# Interface substitutions in a minibinder against a MerR family regulator

The target is a MerR family transcriptional regulator from Erwiniaceae.

Target sequence: MQIGKLASLTGVSIRMLRYYEKAGLLHPTRSGTNYRHFSQQDVETVRQVLMLNAAGFTLPVIRSLLNCVSSGSAPCEALQVKVHEQLDVIERQMADLDESRGLLQGLLGR

Starting minibinder: VSKSDLSNAAANLAQKTAIEQYLVLTLLALRIFLAQNKKKKKISKKTKKEIKKLIKILKKLQKKVNKNKFSKKDLRKMKKGIRAAFKIISQ

Computed backbone of the complex, before any changes:
């Protein structure tokens, strides 16, 4: 798929997707035609980057985390500690929401 | 539209966002753990299979959340899967 389709599927601007590529988070192919070609995996990568960025990680840290998953070449132990810290924060947020949600789920009729 | 209806809509969006972030981070933690254990530390074949099974379960739940098909039963399954993941990683 071209960058415009990727932008449509992810809700991320073309400018931001080019920034993700420059930051080393996306690696499109350029066979023969000089057009960037993205895959369905790139859709999942962009969504993952958005969620990690929303969870408080910067793009350089996200790149290191993803490199750690693929190659194990980054300082993965320190990055794993950062991930566990953020998991604890989100687990606390979910516990607080779960208490409130118990009152509200009946109103949503599900 | 009542004030409680707007509050319910906001709570549902916040819950979905938190669930999405929790699934992404848990999947990432499991994948980092596998990568670390390929290079430095050997884990049992049974533990490796258990981690891969957890990743499959959590990825299915992630797809349900993305399609707005995430049920109360799915939430319980997610919490159980995440607790299992923490137990493995924290050893």
């Amino acid at each position: 798929m071209q960058i415009g389709k990727l932008a449509s599927l992810t809700g991320v601007s073309i400018r931001m997707l080019r920034y993700y590529e420059k930051a080393g988070l996306l690696h499109p192919t350029r066979s023969g035609t000089n057009y960037r070609h993205f895959s369905q995996q790139d859709v999942e990568t962009v969504r993952q980057v958005l969620m990690l960025n929303a969870a408080g990680f910067t793009l350089p840290v996200i790149r290191s985390l993803l490199n750690c998953v693929s190659s194990g070449s980054a300082p993965c132990e320190a990055l794993q500690v950062k991930v566990h810290e953020q998991l604890d924060v989100i687990e606390r947020q979910m516990a607080d929401l779960d208490e409130s949600r118990g009152l509200l789920q009946g109103l949503l009729g599900r | 539209v009542s004030k409680s209806d707007l509050s319910n809509a906001a709570a549902n969006l916040a819950q979905k966002t938190a669930i999405e972030q929790y699934l992404v981070l848990t999947l990432l933690a499991l994948r980092i753990f596998l990568a670390q254990n390929k290079k430095k530390k050997k884990i049992s074949k049974k533990t490796k299979k258990e981690i891969k099974k957890l990743i499959k379960i959590l990825k299915k739940l992630q797809k349900k959340v993305n399609k707005n098909k995430f049920s109360k039963k799915d939430l319980r399954k997610m919490k159980k899967g995440i607790r299992a993941a923490f137990k493995i990683i924290s050893q």

All structures and outcomes here are computed predictions, with no lab measurement behind them.

## Candidate 1: Gln21Ser and Lys72Pro

Gln21, in binder helix 1, rests against target Ala55 and Ile90, while Lys72, in helix 3, has no lasting contact. Compared with the starting design, our first reference, the modelled interface deteriorates. The binder cannot be placed reliably, so its new contacts are unknown. Serine may be too short, or proline may disturb helix 3. Neither is kept.

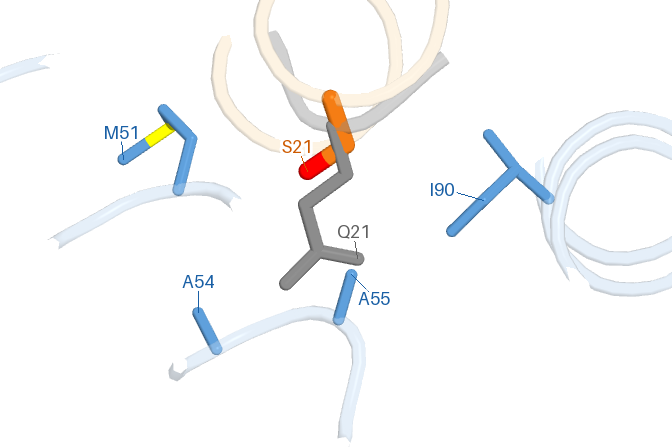
Gln21Ser, with the old side chain in gray, the new one in orange, and target Met51, Ala54, Ala55 and Ile90 in blue. The close-ups each come from a single predicted structure, whose polar contacts are dashed; the text follows the consensus of the predictions, so the two can differ.

## Candidate 2: Gln36Lys

Binder Gln36 lies late in helix 1 and touches target Cys76. With lysine there, the modelled interface deteriorates, and the reference stays. No trustworthy arrangement emerges to explain why, though a long, charged side chain may be a poor partner for the cysteine.

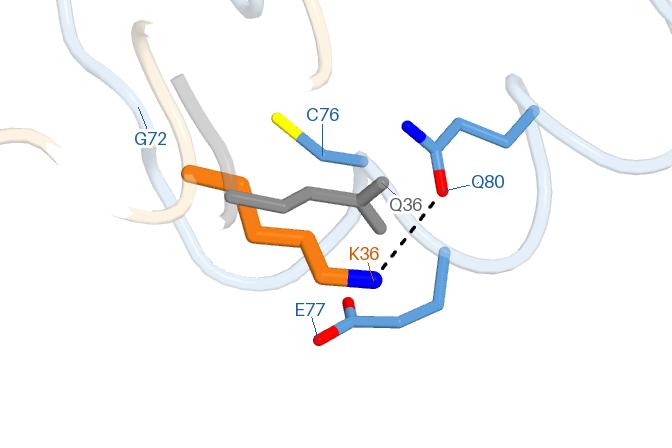
Gln36Lys beside target Gly72, Cys76, Glu77 and Gln80.

## Candidate 3: Ala14Val and Gln36Ala

In helix 1, binder Ala14 meets target Leu97, and binder Gln36 meets target Cys76. The modelled interface deteriorates and the pair is dropped. The binder's position is again uncertain. Alanine may give up useful reach at position 36, and the branched valine is less comfortable in a helix than the alanine it replaces.

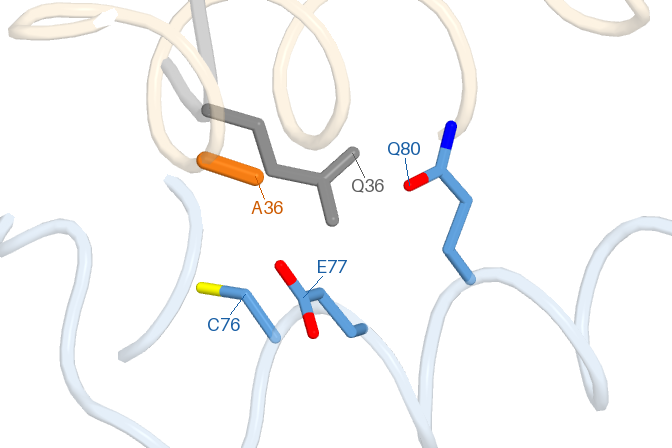
Gln36Ala with target Cys76, Glu77 and Gln80.

## Candidate 4: Gln15Met

Gln15, in binder helix 1, only grazes target Leu97, Asp98 and Arg101. Here the modelled interface improves, making this candidate the reference.

Met15 settles against target Met94 and Leu97, and farther along, binder Lys40 gains a salt bridge to target Glu77. Methionine is similar in length to glutamine but has no amide needing water or hydrogen bond partners, which probably suits this hydrophobic patch.

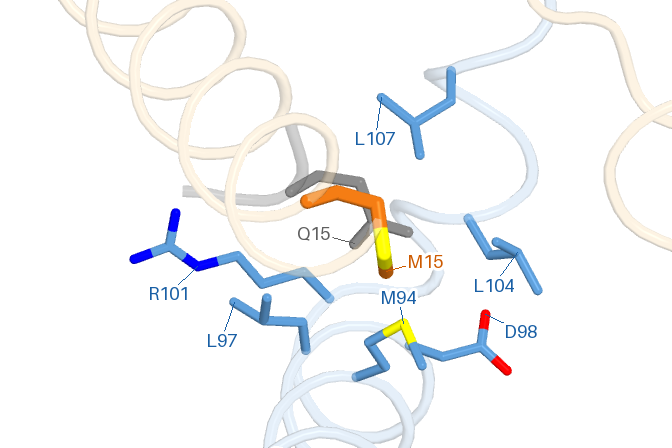
Gln15Met near target Met94, Leu97, Asp98 and Arg101.

## Candidate 5: Met15Glu and Tyr22Phe

Binder Met15 covers target Met94 and Leu97. Two turns along, binder Tyr22 contacts target Leu87, Ile90, Glu91 and Met94, with a hydrogen bond to Glu91. The modelled interface deteriorates sharply, so both substitutions are discarded.

Glu15 forms a salt bridge with target Arg101 but leaves the hydrophobic patch. Phe22 keeps the ring's neighbors and loses the hydrogen bond. The new charge pair apparently cannot repay these losses, whose shares this candidate does not separate.

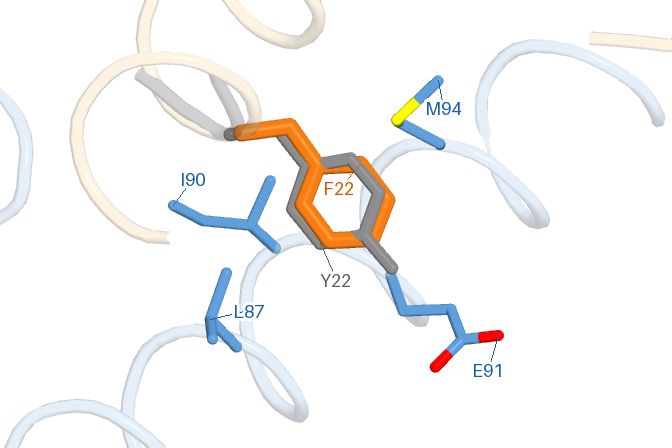
Tyr22Phe among target Leu87, Ile90, Glu91 and Met94.

## Candidate 6: Ala11Glu and Leu25Glu

Binder Ala11 brushes target Arg101, while binder Leu25, midway along helix 1, nestles among target Leu52, Phe57, Gln86 and Leu87. A large deterioration of the modelled interface follows, and the reference stands. The complex is too uncertain to yield contacts. Burying a carboxylate in the mostly nonpolar pocket at position 25 is the likeliest cause, although Ala11Glu could contribute.

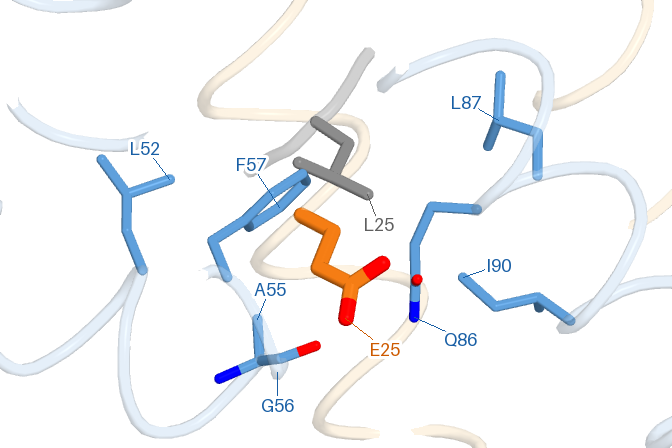
Leu25Glu with target residues including Leu52, Phe57, Gln86 and Leu87.

## Candidate 7: Lys39Pro and Leu75Phe

Lys39, in binder helix 1, hydrogen bonds to target Ser73, and Leu75, in helix 3, makes no persistent contact. The modelled interface is about as good as before, and neither substitution is adopted.

Pro39 loses the hydrogen bond, binder Lys40 loses its salt bridge to target Glu77, and Phe75 just reaches target Met94. This suggests that the two polar links add little.

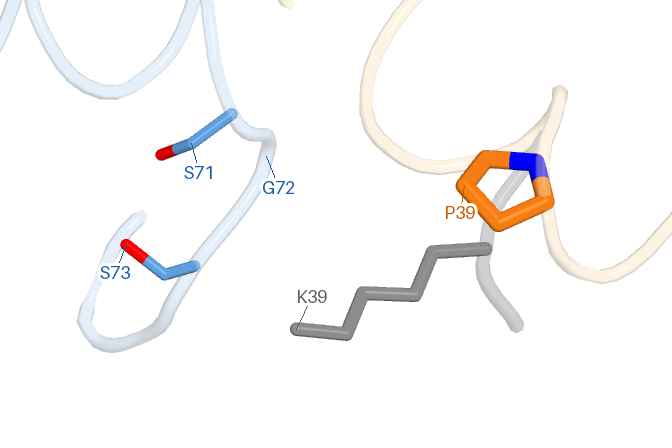
Lys39Pro beside target Ser71, Gly72 and Ser73.

## Candidate 8: Ala18Leu and Gln36Ile

On binder helix 1, Ala18 touches target Met94 and Gln36 touches target Cys76. The modelled interface improves, and both substitutions join Met15 in the reference.

Leu18 spans target Ile90, Gln93 and Met94, while Ile36 lies against target Gly72, Cys76 and Glu77. Elsewhere, binder Gln21 gains target Ala54, binder Ala14 leaves target Leu97, and target His84 trades binder Phe86 for Ile89. Broader nonpolar packing is a plausible explanation, but neither substitution can be credited alone.

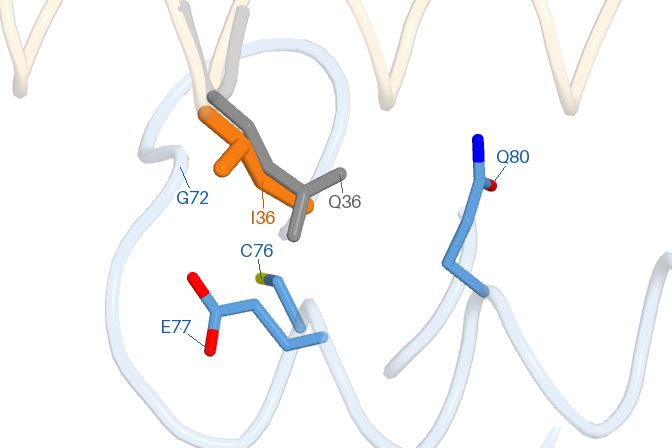
Gln36Ile with target Gly72, Cys76, Glu77 and Gln80.

## Candidate 9: Leu25Val and Ile36His

Binder Leu25 now sits among target Leu52, Phe57, Val83, Gln86 and Leu87, and binder Ile36 covers target Gly72, Cys76 and Glu77. With this pair the modelled interface deteriorates, so the reference is retained.

Val25 reaches only target Phe57 and Leu87, and His36 only Cys76. Other contacts shift, including loss of the backbone hydrogen bond from binder Ala29 to target Gln80. Valine seems too short for the pocket, and histidine's flat, polar ring may fit less snugly than isoleucine.

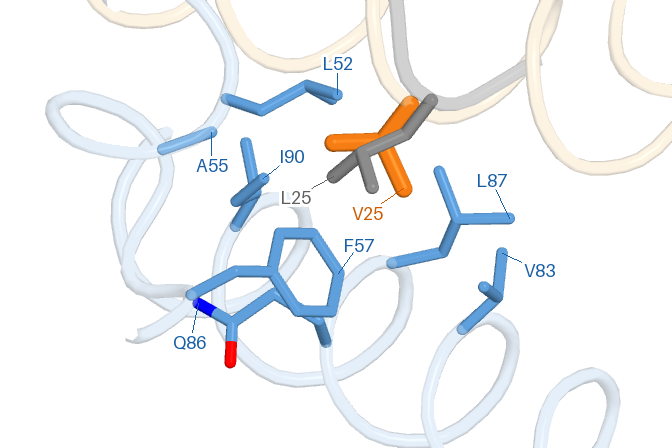
Leu25Val amid target Leu52, Phe57, Val83, Gln86 and Leu87.

## Candidate 10: Ile82Ala and Phe86Met

Both positions are in binder helix 3, where Ile82 has no stable target contact and Phe86 leans on target Leu87. The result is an improved modelled interface and a new reference.

Met86 keeps target Leu87 and adds His84, while Ala82 remains out of steady contact. Flexible methionine may follow this surface better than a rigid ring, though the smaller residue at 82 could also help the helix settle.

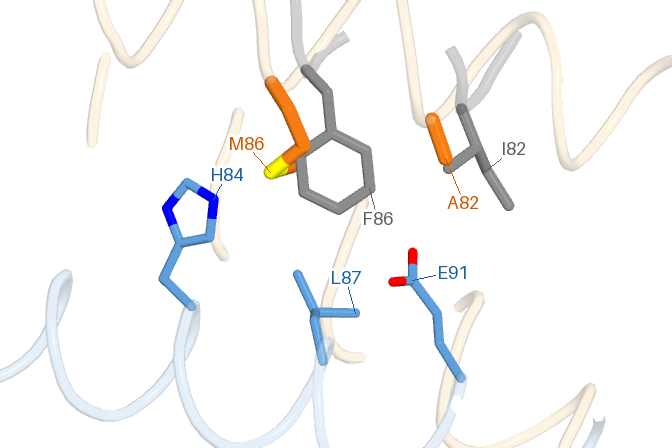
Phe86Met and Ile82Ala with target His84, Leu87 and Glu91.

## Candidate 11: Glu20Phe and Lys39Tyr

In binder helix 1, Glu20 contacts target Met51, and Lys39 skims the target's Ser71, Gly72 and Ser73. The modelled interface deteriorates markedly, and the pair is set aside. Phe20 still meets target Met51 and Tyr39 rests on target Ser71, so the contacts do not explain such a large loss.

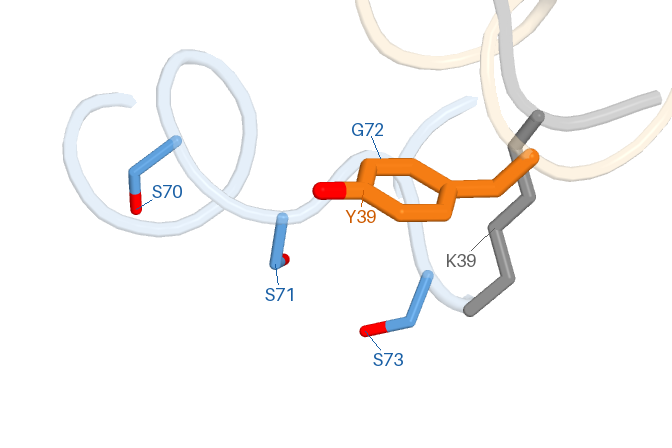
Lys39Tyr near target Ser70, Ser71, Gly72 and Ser73.

## Candidate 12: Phe33Ile and Ala35His

Late in binder helix 1, Phe33 lightly touches target Gln80 and Ala35 sits against target Val69. The modelled interface deteriorates, leaving the reference in place.

Ile33 remains marginal. His35 meets target Gly72 instead of Val69, and binder Ile36 loses its own contact with that glycine. The larger histidine may displace its neighbor, though an effect of Phe33Ile cannot be excluded.

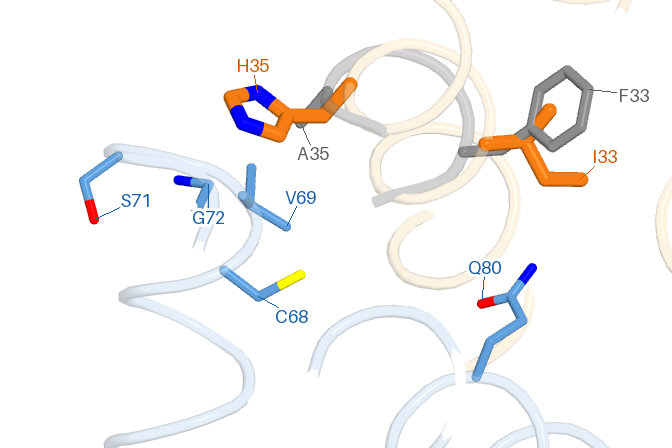
Ala35His and Phe33Ile with target Cys68, Val69, Ser71, Gly72 and Gln80.

## Candidate 13: Asn12His and Ile36His

Early in helix 1, binder Asn12 hydrogen bonds to target Arg101, while binder Ile36 contacts target Gly72, Cys76 and Glu77. The two histidines bring a deterioration of the modelled interface and are not kept.

His12 has no regular partner, and His36 exchanges isoleucine's packing for a hydrogen bond to the backbone of target Gly72. As in candidate 9, reduced packing at 36 may matter, but a second substitution again clouds the cause.

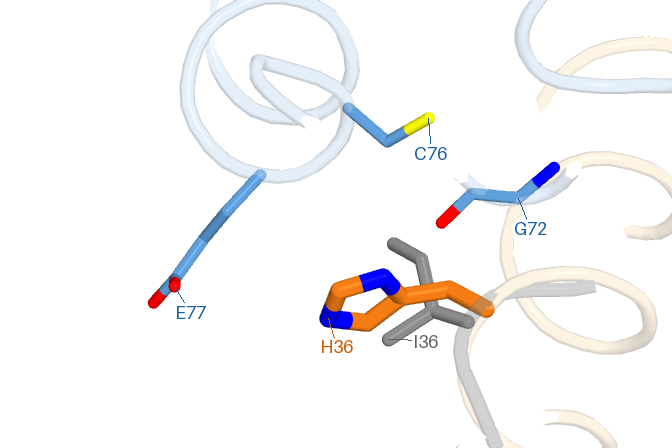
Ile36His beside target Gly72, Cys76 and Glu77.

## Candidate 14: Tyr22Phe and Ala29Gly

Binder Tyr22 lies across target Leu87, Ile90 and Met94 and hydrogen bonds to Glu91. The backbone of binder Ala29 bonds to target Gln80. The modelled interface holds roughly level, and the reference is unchanged.

Phe22 keeps the hydrophobic contacts without target Glu91, and Gly29 preserves the backbone bond. The tyrosine hydroxyl therefore looks dispensable, pointing to Met15Glu as the likelier problem in candidate 5.

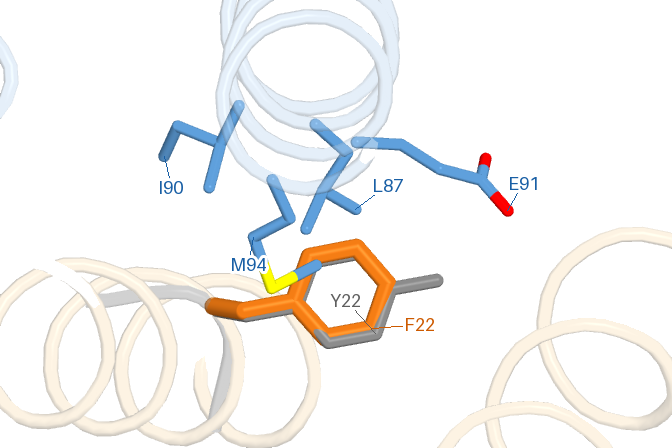
Tyr22Phe facing target Leu87, Ile90, Glu91 and Met94.

## Candidate 15: Tyr22Gly and Lys39Phe

Binder Tyr22 covers target Leu87, Ile90, Glu91 and Met94, whereas binder Lys39 only brushes target Ser71 through Ser73. This time the modelled interface deteriorates, and both substitutions are dropped.

Gly22 scarcely reaches target Leu87 and Ile90, and Phe39 grazes target Ser71. Since phenylalanine appears tolerated at 22, losing the ring is the probable cause, perhaps compounded by glycine loosening the helix.

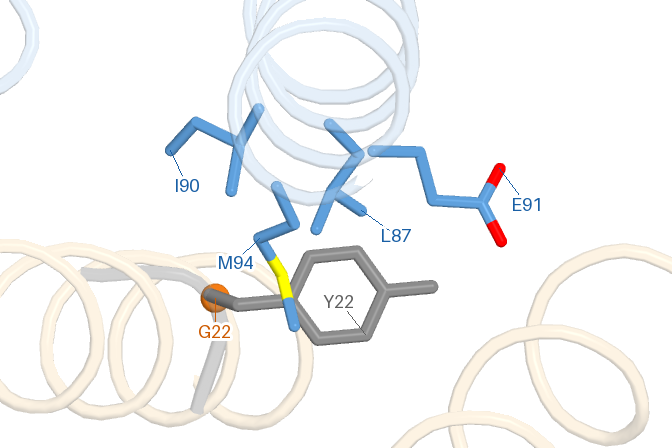
Tyr22Gly opposite target Leu87, Ile90, Glu91 and Met94.

## Candidate 16: Ile19Met and Glu20Arg

In binder helix 1, Ile19 makes glancing contact with target Met94 and Glu20 lies against target Met51. The modelled interface deteriorates, so the reference carries on. Both new residues keep the old contacts, leaving the result unexplained.

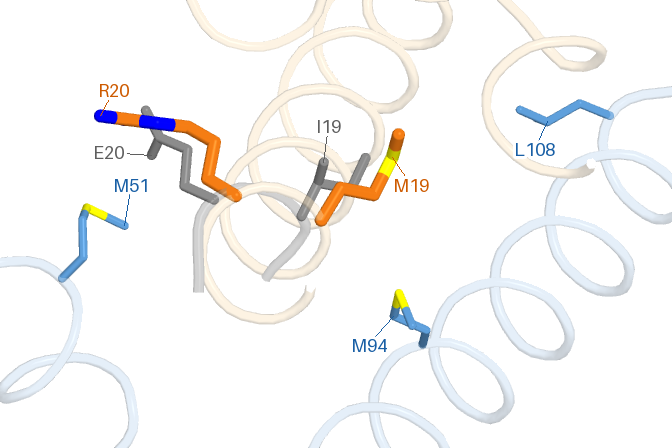
Glu20Arg and Ile19Met with target Met51, Met94 and Leu108.

## Candidate 17: Glu20Ala

Binder Glu20, which contacts target Met51, is trimmed to alanine. Little changes in the modelled interface, and the substitution is not taken up. Ala20 still touches the methionine, suggesting that this contact needs only the base of the side chain.

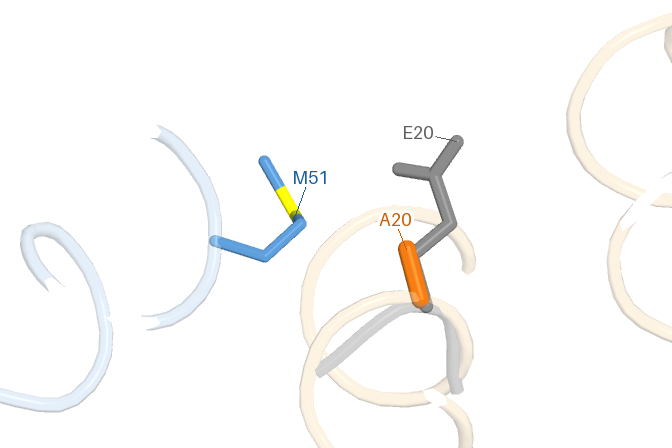
Glu20Ala next to target Met51.

## What this target wants from a binder

The best design is candidate 10, carrying Gln15Met, Ala18Leu, Gln36Ile, Ile82Ala and Phe86Met. Its interface is confidently predicted and greatly improved over the start.

Final sequence: VSKSDLSNAAANLAMKTLIEQYLVLTLLALRIFLAINKKKKKISKKTKKEIKKLIKILKKLQKKVNKNKFSKKDLRKMKKGARAAMKIISQ

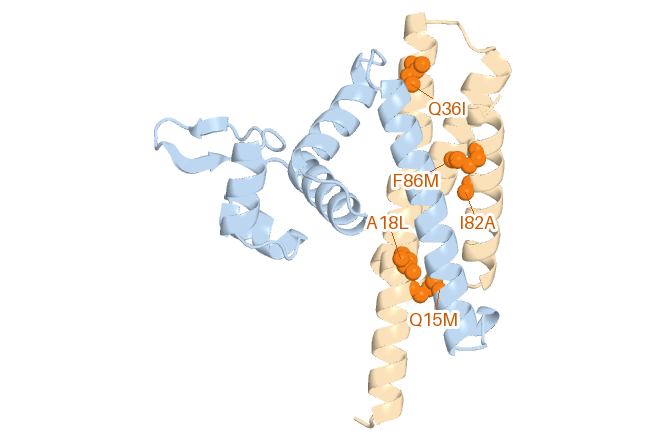
The final complex, with the target in pale blue, the binder in pale orange, and side chains that differ from the start as orange spheres.

The predictions favor a long, largely nonpolar face on binder helix 1. At its center, leucine at 25 fills the pocket around target Phe57 and Leu87, and an aromatic ring at 22 covers target Leu87, Ile90 and Met94. Methionine at 15, against target Met94 and Leu97, is the only gain isolated by a single substitution. Leucine at 18 with isoleucine at 36 is favored as a pair, as is methionine at 86 with alanine at 82 in helix 3.

Binder Val24, Leu28 and Ile32 extend the nonpolar face but are never varied. Binder Asn12, Gln21 and Ala35 look worth retaining, although each is replaced only alongside another substitution. The hydroxyl at 22, the carboxylate at 20 and the hydrogen bond from 39 appear optional.

The predictions disfavor lysine at 36. With the caution that paired substitutions require, they also argue against glutamate at 15 or 25, shrinking 21 or 25, removing the ring at 22, histidine at 12, 35 or 36, and bulky residues at 20. In these models, a new salt bridge or hydrogen bond does not rescue a design that gives up hydrophobic packing.